# Side chains at the interface of a minibinder and an SCP2 domain

We start with a minibinder of 77 residues, folded into three helices, that has no settled position on its target, a bacterial SCP2 domain-containing protein.

The target sequence is: MPLTIGEVFDQLPGRLRPEAADGLERTLQWQLTDLDPGVWAVEIKDGVARLIPGGVEEPDTTFTTTSEIWLAIAEGQQDAMKAFMAGKMKVEGDMTLALRVPELFDTEA

The starting design is: MKIVQEIQNEIQEKFKDEIEELKEKAKKGDEEAKRKLKELYIKMAVFAAKQIIKKAKENGLDLEKAKKWAKAFLKID

The predicted pose of the binder on its target:
């Protein structure tokens, strides 16, 4: 069965690659424009990711897209950089952090 | 962040019509269209990389960071 948005975010912390996150203390946020509530954040600290439903006030990087696009990216069906080039996903904040996300999280369980 | 949105808009303005046309043909099994799509994504990645460097220079941004960002686009196949 396909994952729901809630299941995708519940699983996301467990997809963190600890070796890629060594020493990283940053918060990523997703804003899904077709949902209300539509905001989640993931805090990375001490090699561990923690889900924060509802988001945070000052995330380091924010991705804004639709649930369809995010599900496809999270399931490995859509390349995130191609989605950005196609205008399907907006990125705000720390761009260096944004570029590391594909190496930080495993898209294939 | 306006620079990121400007690059996305410029990519869409330059490539959107050709991408949509080739996607429709490739969906119908046109092998030449599939080959052209691969070439077109490479052109888009090169265009994006060049625009990143150009806009970084125009706005007085850190060129070393801009080069790393542009390099990520060039790894797209």
């Amino acid at each position: 069965m396909p994952l729901t948005i809630g299941e995708v975010f519940d699983q996301l912390p467990g997809r963190l690659r600890p070796e890629a996150a060594d020493g990283l203390e940053r918060t990523l946020q997703w804003q899904l424009t077709d949902l209300d509530p539509g905001v989640w954040a993931v805090e990375i600290k001490d090699g561990v990711a923690r889900l924060i439903p509802g988001g945070v006030e000052e995330p380091d990087t924010t991705f804004t897209t639709t649930s369809e696009i995010w599900l496809a990216i999270a399931e490995g069906q859509q390349d995130a950089m191609k989605a950005f080039m196609a205008g399907k996903m907006k990125v705000e904040g720390d761009m260096t952090l944004a570029l590391r996300v594909p190496e930080l999280f495993d898209t294939e369980a | 962040m306006k620079i990121v949105q400007e690059i996305q808009n410029e990519i869409q303005e330059k490539f959107k019509d050709e991408i949509e046309e080739l996607k429709e043909k490739a969906k119908k099994g046109d092998e030449e269209a599939k080959r052209k799509l691969k070439e077109l994504y490479i052109k888009m990645a090169v265009f994006a990389a060049k625009q990143i460097i150009k806009k970084a220079k125009e706005n007085g941004l850190d060129l070393e960071k801009a080069k790393k960002w542009a390099k990520a686009f060039l790894k797209i196949d």

Every structure and every effect on binding here comes from computed models of the complex, and none is measured. We compare each variant with the working design, meaning the best one so far. Residues numbered up to 77 in this account belong to the binder, and higher numbers to the target.

## The third helix and the chain ends

We begin with A72L/D77W, which is a poorer predicted binder than the start. It enlarges an alanine on helix 3 and replaces the acidic last residue with an aromatic one. Neither design docks reliably, so we have no contacts to explain the difference.

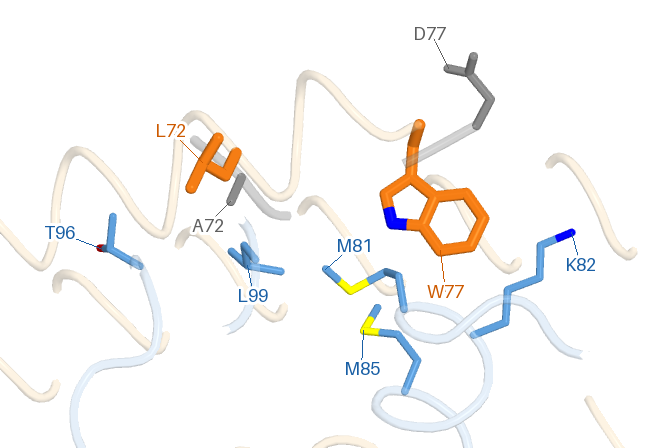
A72L/D77W near target M81, K82, M85, T96 and L99, with the old binder laid onto the new pose, old side chains gray, new ones orange and target residues blue. In every panel, a dashed line is a polar contact in that particular model; only those that persist from model to model count as bonds in the text.

Next comes W69F, which underperforms in silico. This helix 3 position stays aromatic, but its ring system shrinks and loses a hydrogen bond donor. The placement is still uncertain, so we cannot say which change matters.

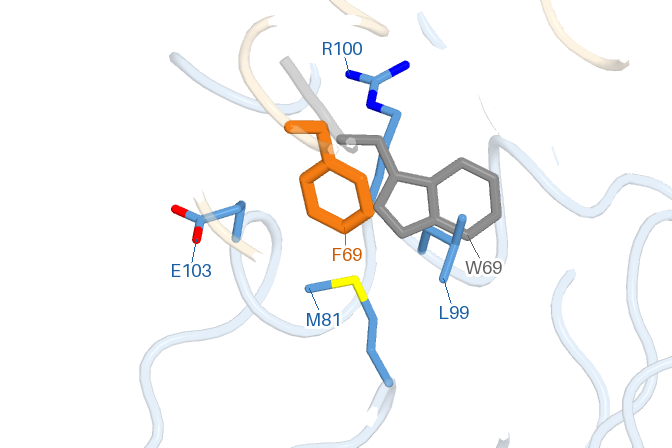
W69F near target M81, L99, R100 and E103, with the old binder laid onto the new pose.

A45M/A72Y is less likely to bind, by the model. Alanines on helices 2 and 3 give way to larger side chains, and again there is no dependable interface to inspect.

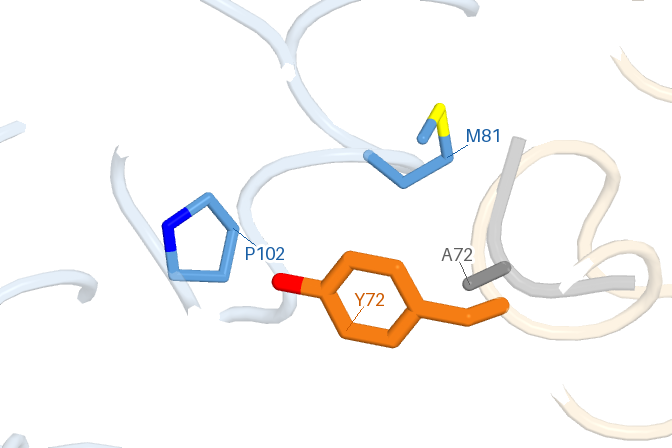
A72Y near target M81 and P102, with the old binder laid onto the new pose.

Now take M1S, which is a better predicted binder and becomes the working design. The binder adopts a definite pose, with the small, polar S1 just brushing target E92 and G93. So light a touch hardly explains the gain, though serine may suit this spot better than a long, hydrophobic methionine.

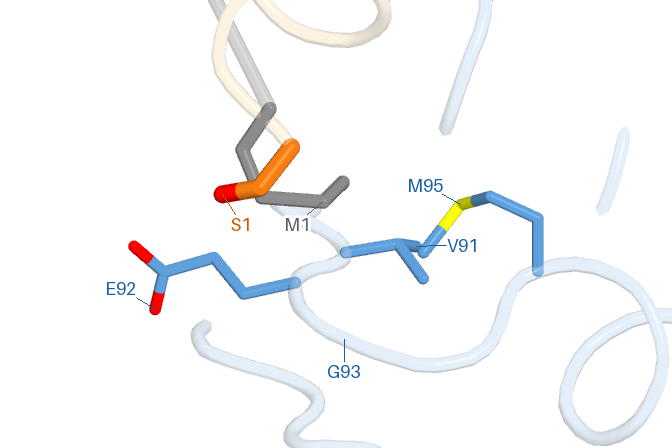
M1S beside target V91, E92, G93 and M95.

## Helices 1 and 3 across the target surface

Q5R/K68Y is expected to be a much weaker binder. In the working design, Q5 grazes target K90 and K68 grazes target L99; in the variant, the pose becomes uncertain. Arginine near a target lysine could be repelled, but we cannot separate its effect from the tyrosine's.

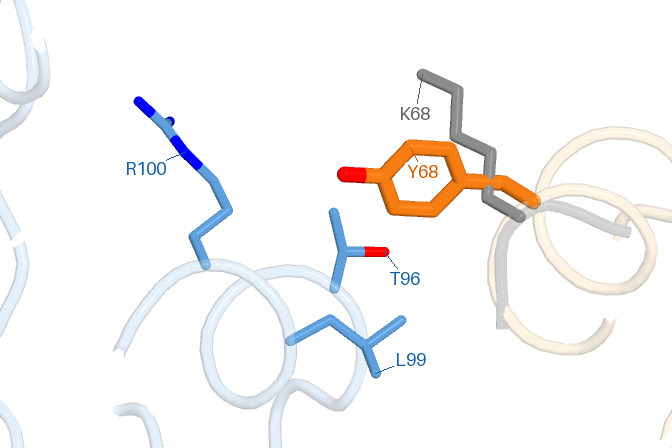
K68Y near target T96, L99 and R100, with the variant laid onto the earlier pose.

With Q8W/A72W, the design is far less likely to bind, by the model. Before the change, Q8 hydrogen bonds to the backbone of target F84 and M89 and lies against F84, while A72 rests on target L99. With both tryptophans, no reliable pose remains. Lost hydrogen bonds and crowding are both plausible causes.

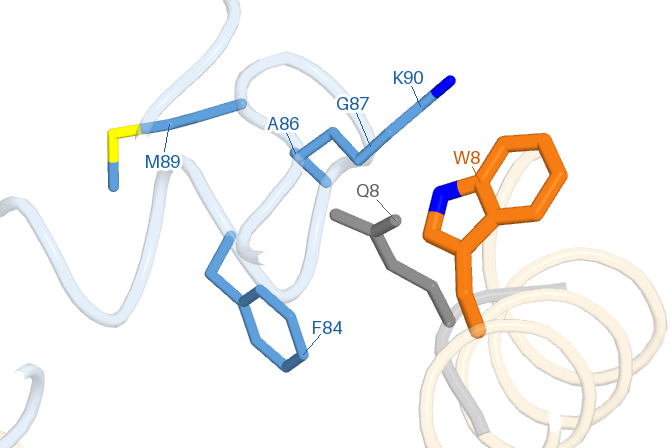
Q8W near target F84, G87, M89 and K90, with the variant laid onto the earlier pose.

Further along helix 1 we have K23E, which is predicted to bind much more tightly. K23 holds a positive charge close to target K88, and glutamate turns that repulsion into a salt bridge.

The effect seems to spread. Binder Y41 now meets target A86, A45 meets target M85, and W69 hydrogen bonds to target T96, while Q12 gives up its packing and backbone hydrogen bond with target A86. We carry M1S/K23E forward.

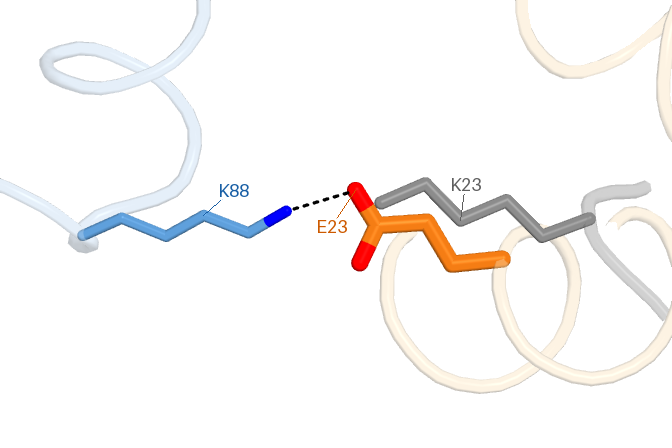
K23E beside target K88.

## Around target M81, F84 and M85

S1F/I76Y is a far poorer predicted binder. S1 by now sits against target G93, which phenylalanine only skims. At the other end, Y76 touches the same target residues as I76 does: M81, K82 and M85. Neither ring finds a new partner, and we cannot tell which costs more.

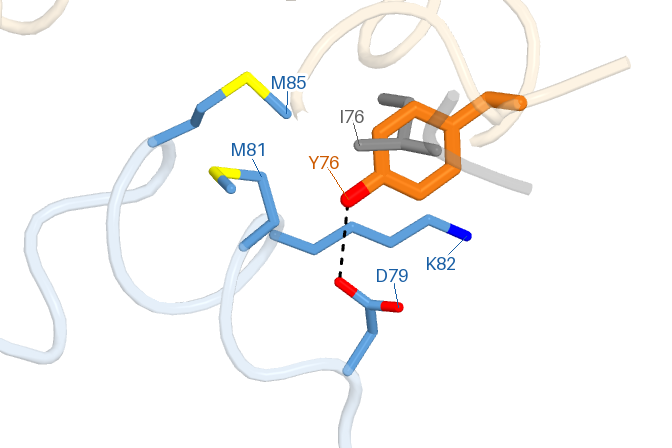
I76Y beside target D79, M81, K82 and M85.

Consider I11V, which is predicted to bind more weakly. I11 presses against target M85, and valine, one carbon smaller, scarcely reaches it. Binder Q12 regains its contacts with target A86, but these apparently do not make up for the looser hydrophobic packing.

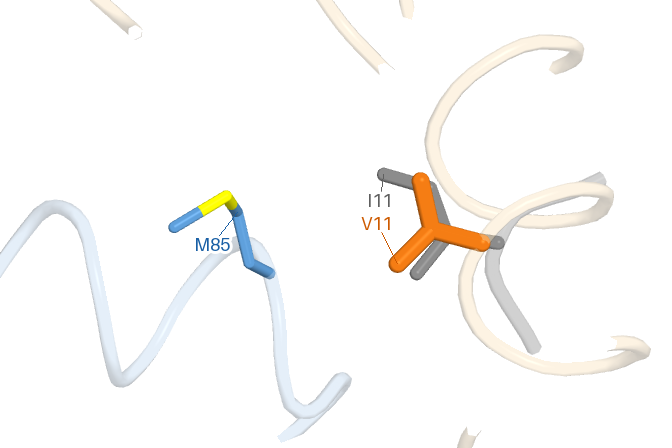
I11V beside target M85.

V4E underperforms in silico by a wide margin. V4 lies against target F84 and M95, whereas glutamate keeps only M95, and the hydrogen bond from W69 to target T96 also disappears. The likely problem is a charge drawn away from water onto a nonpolar patch. Compare position 23, where glutamate has a lysine to pair with.

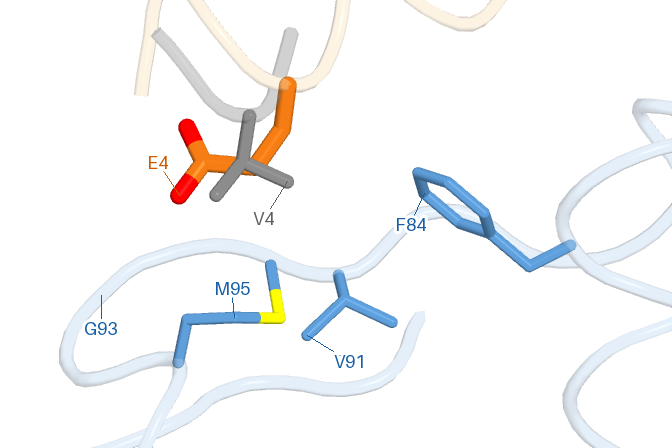
V4E beside target F84, V91, G93 and M95.

For V4F/Q8F, we expect a much weaker binder. A defined pose, with both original residues against target F84, gives way to an uncertain one. Phenylalanine cannot supply glutamine's side-chain hydrogen bonds, and it may be too large for position 4, although the pair does not establish that.

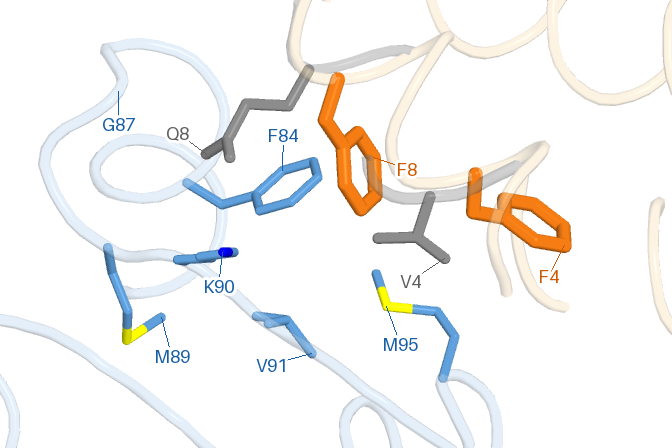
V4F/Q8F near target F84, M89, V91 and M95, with the variant laid onto the earlier pose.

At the binder's tail, D77F is a poorer predicted binder. D77 makes glancing contact with target K82, while F77 finds no consistent partner. We may be trading a mild charge attraction for a hydrophobic ring left out in water.

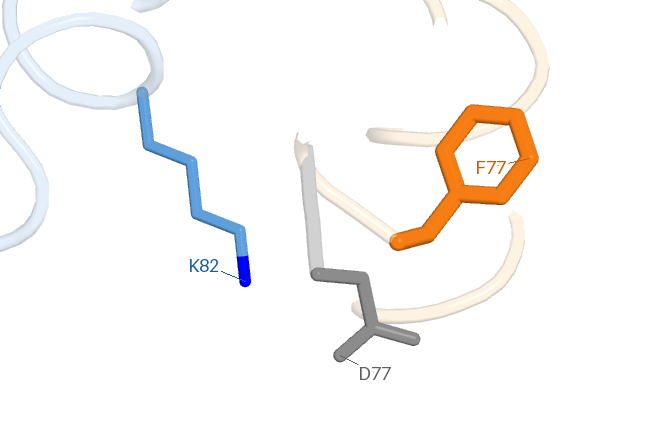
D77F near target K82.

I11S/M44Q is much less likely to bind, by the model. I11 and M44 reach target M85 from helices 1 and 2, and with both made polar the docking becomes unreliable. This suggests that the target methionine favors hydrophobic neighbors, though M44's own contribution remains unknown.

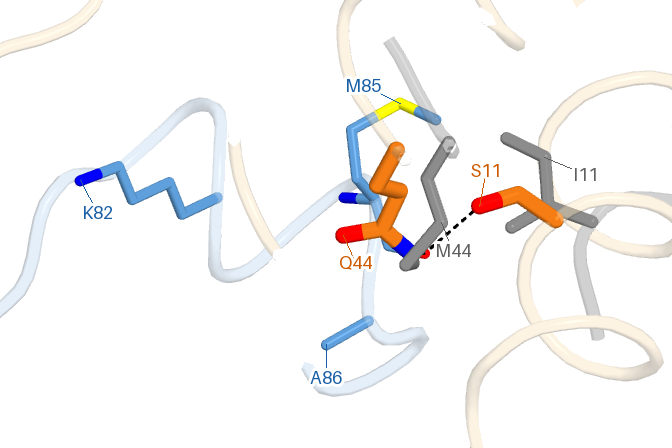
I11S/M44Q near target K82, M85 and A86.

Back on helix 3, A72D/F73N is predicted to bind far more weakly. A72 contacts target L99, and the F73 ring spans target M81, F84 and M85. Aspartate and asparagine leave the binder without a clear placement, probably because they are a poor match for that oily surface. Either or both could be responsible.

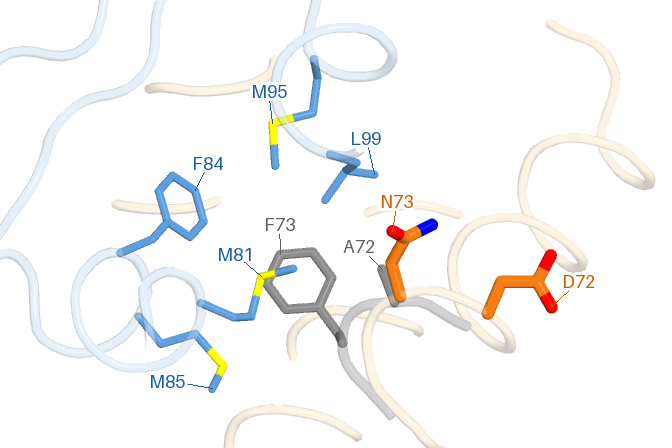
A72D/F73N near target M81, F84, M85, M95 and L99, with the variant laid onto the earlier pose.

## Target M95, L99 and the exposed backbone

A72W on its own underperforms in silico. Tryptophan keeps alanine's contact with target L99 and adds target M81, but binder A45 loses touch with target M85. The large ring may nudge the helices out of position, so that a contact gained here costs one elsewhere.

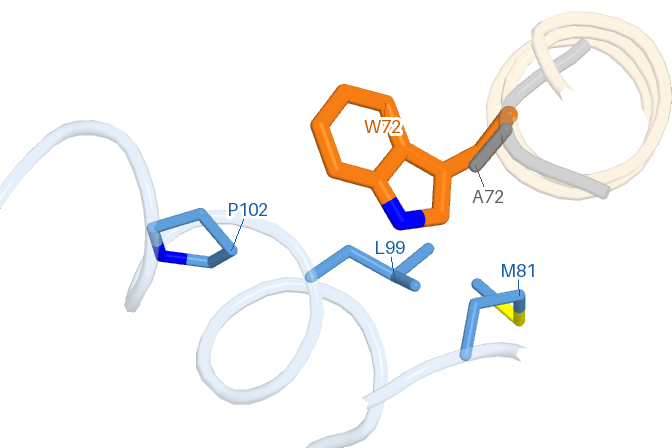
A72W beside target M81, L99 and P102.

The single substitution Q8V gives a far poorer predicted binder. Valine's side chain cannot hydrogen bond to the backbone of target F84 and M89, and the pose is no longer well defined. Here we have position 8 in isolation. Together with the tryptophan and phenylalanine variants, it suggests that glutamine's reach and amide group help fix the binder in place.

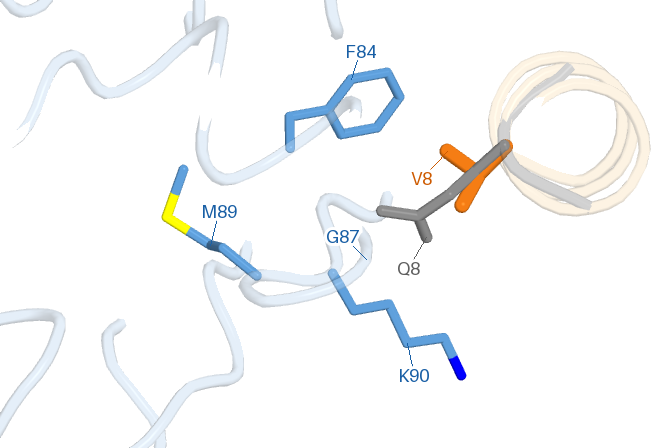
Q8V near target F84, G87, M89 and K90, with the variant laid onto the earlier pose.

K65L/I76S is expected to be a stronger binder, and both substitutions join the working design. K65 only grazes target T96, whereas leucine settles against target M95, a natural hydrophobic partner. S76 keeps isoleucine's contact with target M81 but lets go of K82 and M85.

Meanwhile, binder W69 gains packing with target M81 and F84, and its hydrogen bond moves from target T96 to the backbone of M95. A72 parts from target L99. Helix 3 may be reseating in a way that suits the tryptophan, but we cannot credit either substitution alone.

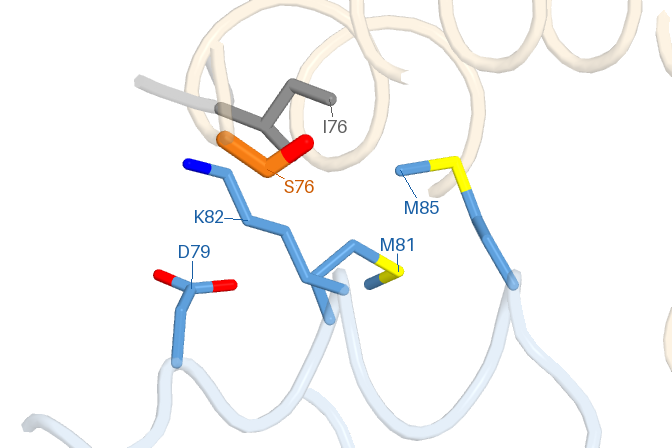
I76S beside target D79, M81, K82 and M85.

## The interface as a whole

The best design of the series carries M1S/K23E/K65L/I76S. It is a far better predicted binder than the start, and its interface is modelled with confidence.

Its sequence is: SKIVQEIQNEIQEKFKDEIEELEEKAKKGDEEAKRKLKELYIKMAVFAAKQIIKKAKENGLDLELAKKWAKAFLKSD

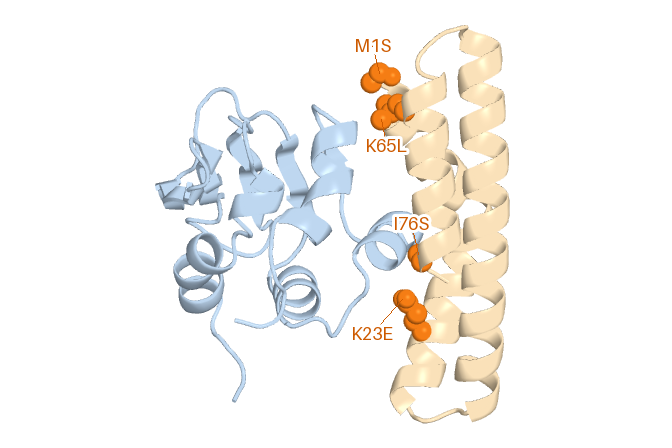
The whole final complex, with the target pale blue, the binder pale orange and the side chains that differ from the start as orange spheres.

So what does this target want from a binder? The predictions favor a well-fitted hydrophobic cover over target M81, F84, M85, M95 and L99. Binder W69 and F73 supply the aromatic surface. V4 lies against target F84 and M95, L65 joins it on M95, and I11, M44 and A45 gather around target M85. Alongside them, Y41 rests on target K82 and A86.

They also favor polar groups that have specific partners. Glutamine at position 8 bonds to the target backbone at F84 and M89, and an acidic side chain at position 23 pairs with target K88. In the best design, Q12 and W69 add hydrogen bonds to the backbone of target M85 and M95, respectively. Near the chain ends, a small serine is preferred at position 1 and, at least in company with L65, at position 76.

What the predictions advise us to avoid is a positive charge facing target K88, charged or polar replacements at the heart of the hydrophobic patch, a shorter side chain at position 11, and the loss of glutamine at position 8. They also discourage added bulk at position 72 and aromatic rings at the chain ends. In these models, a side chain has to match its site in size as well as chemistry.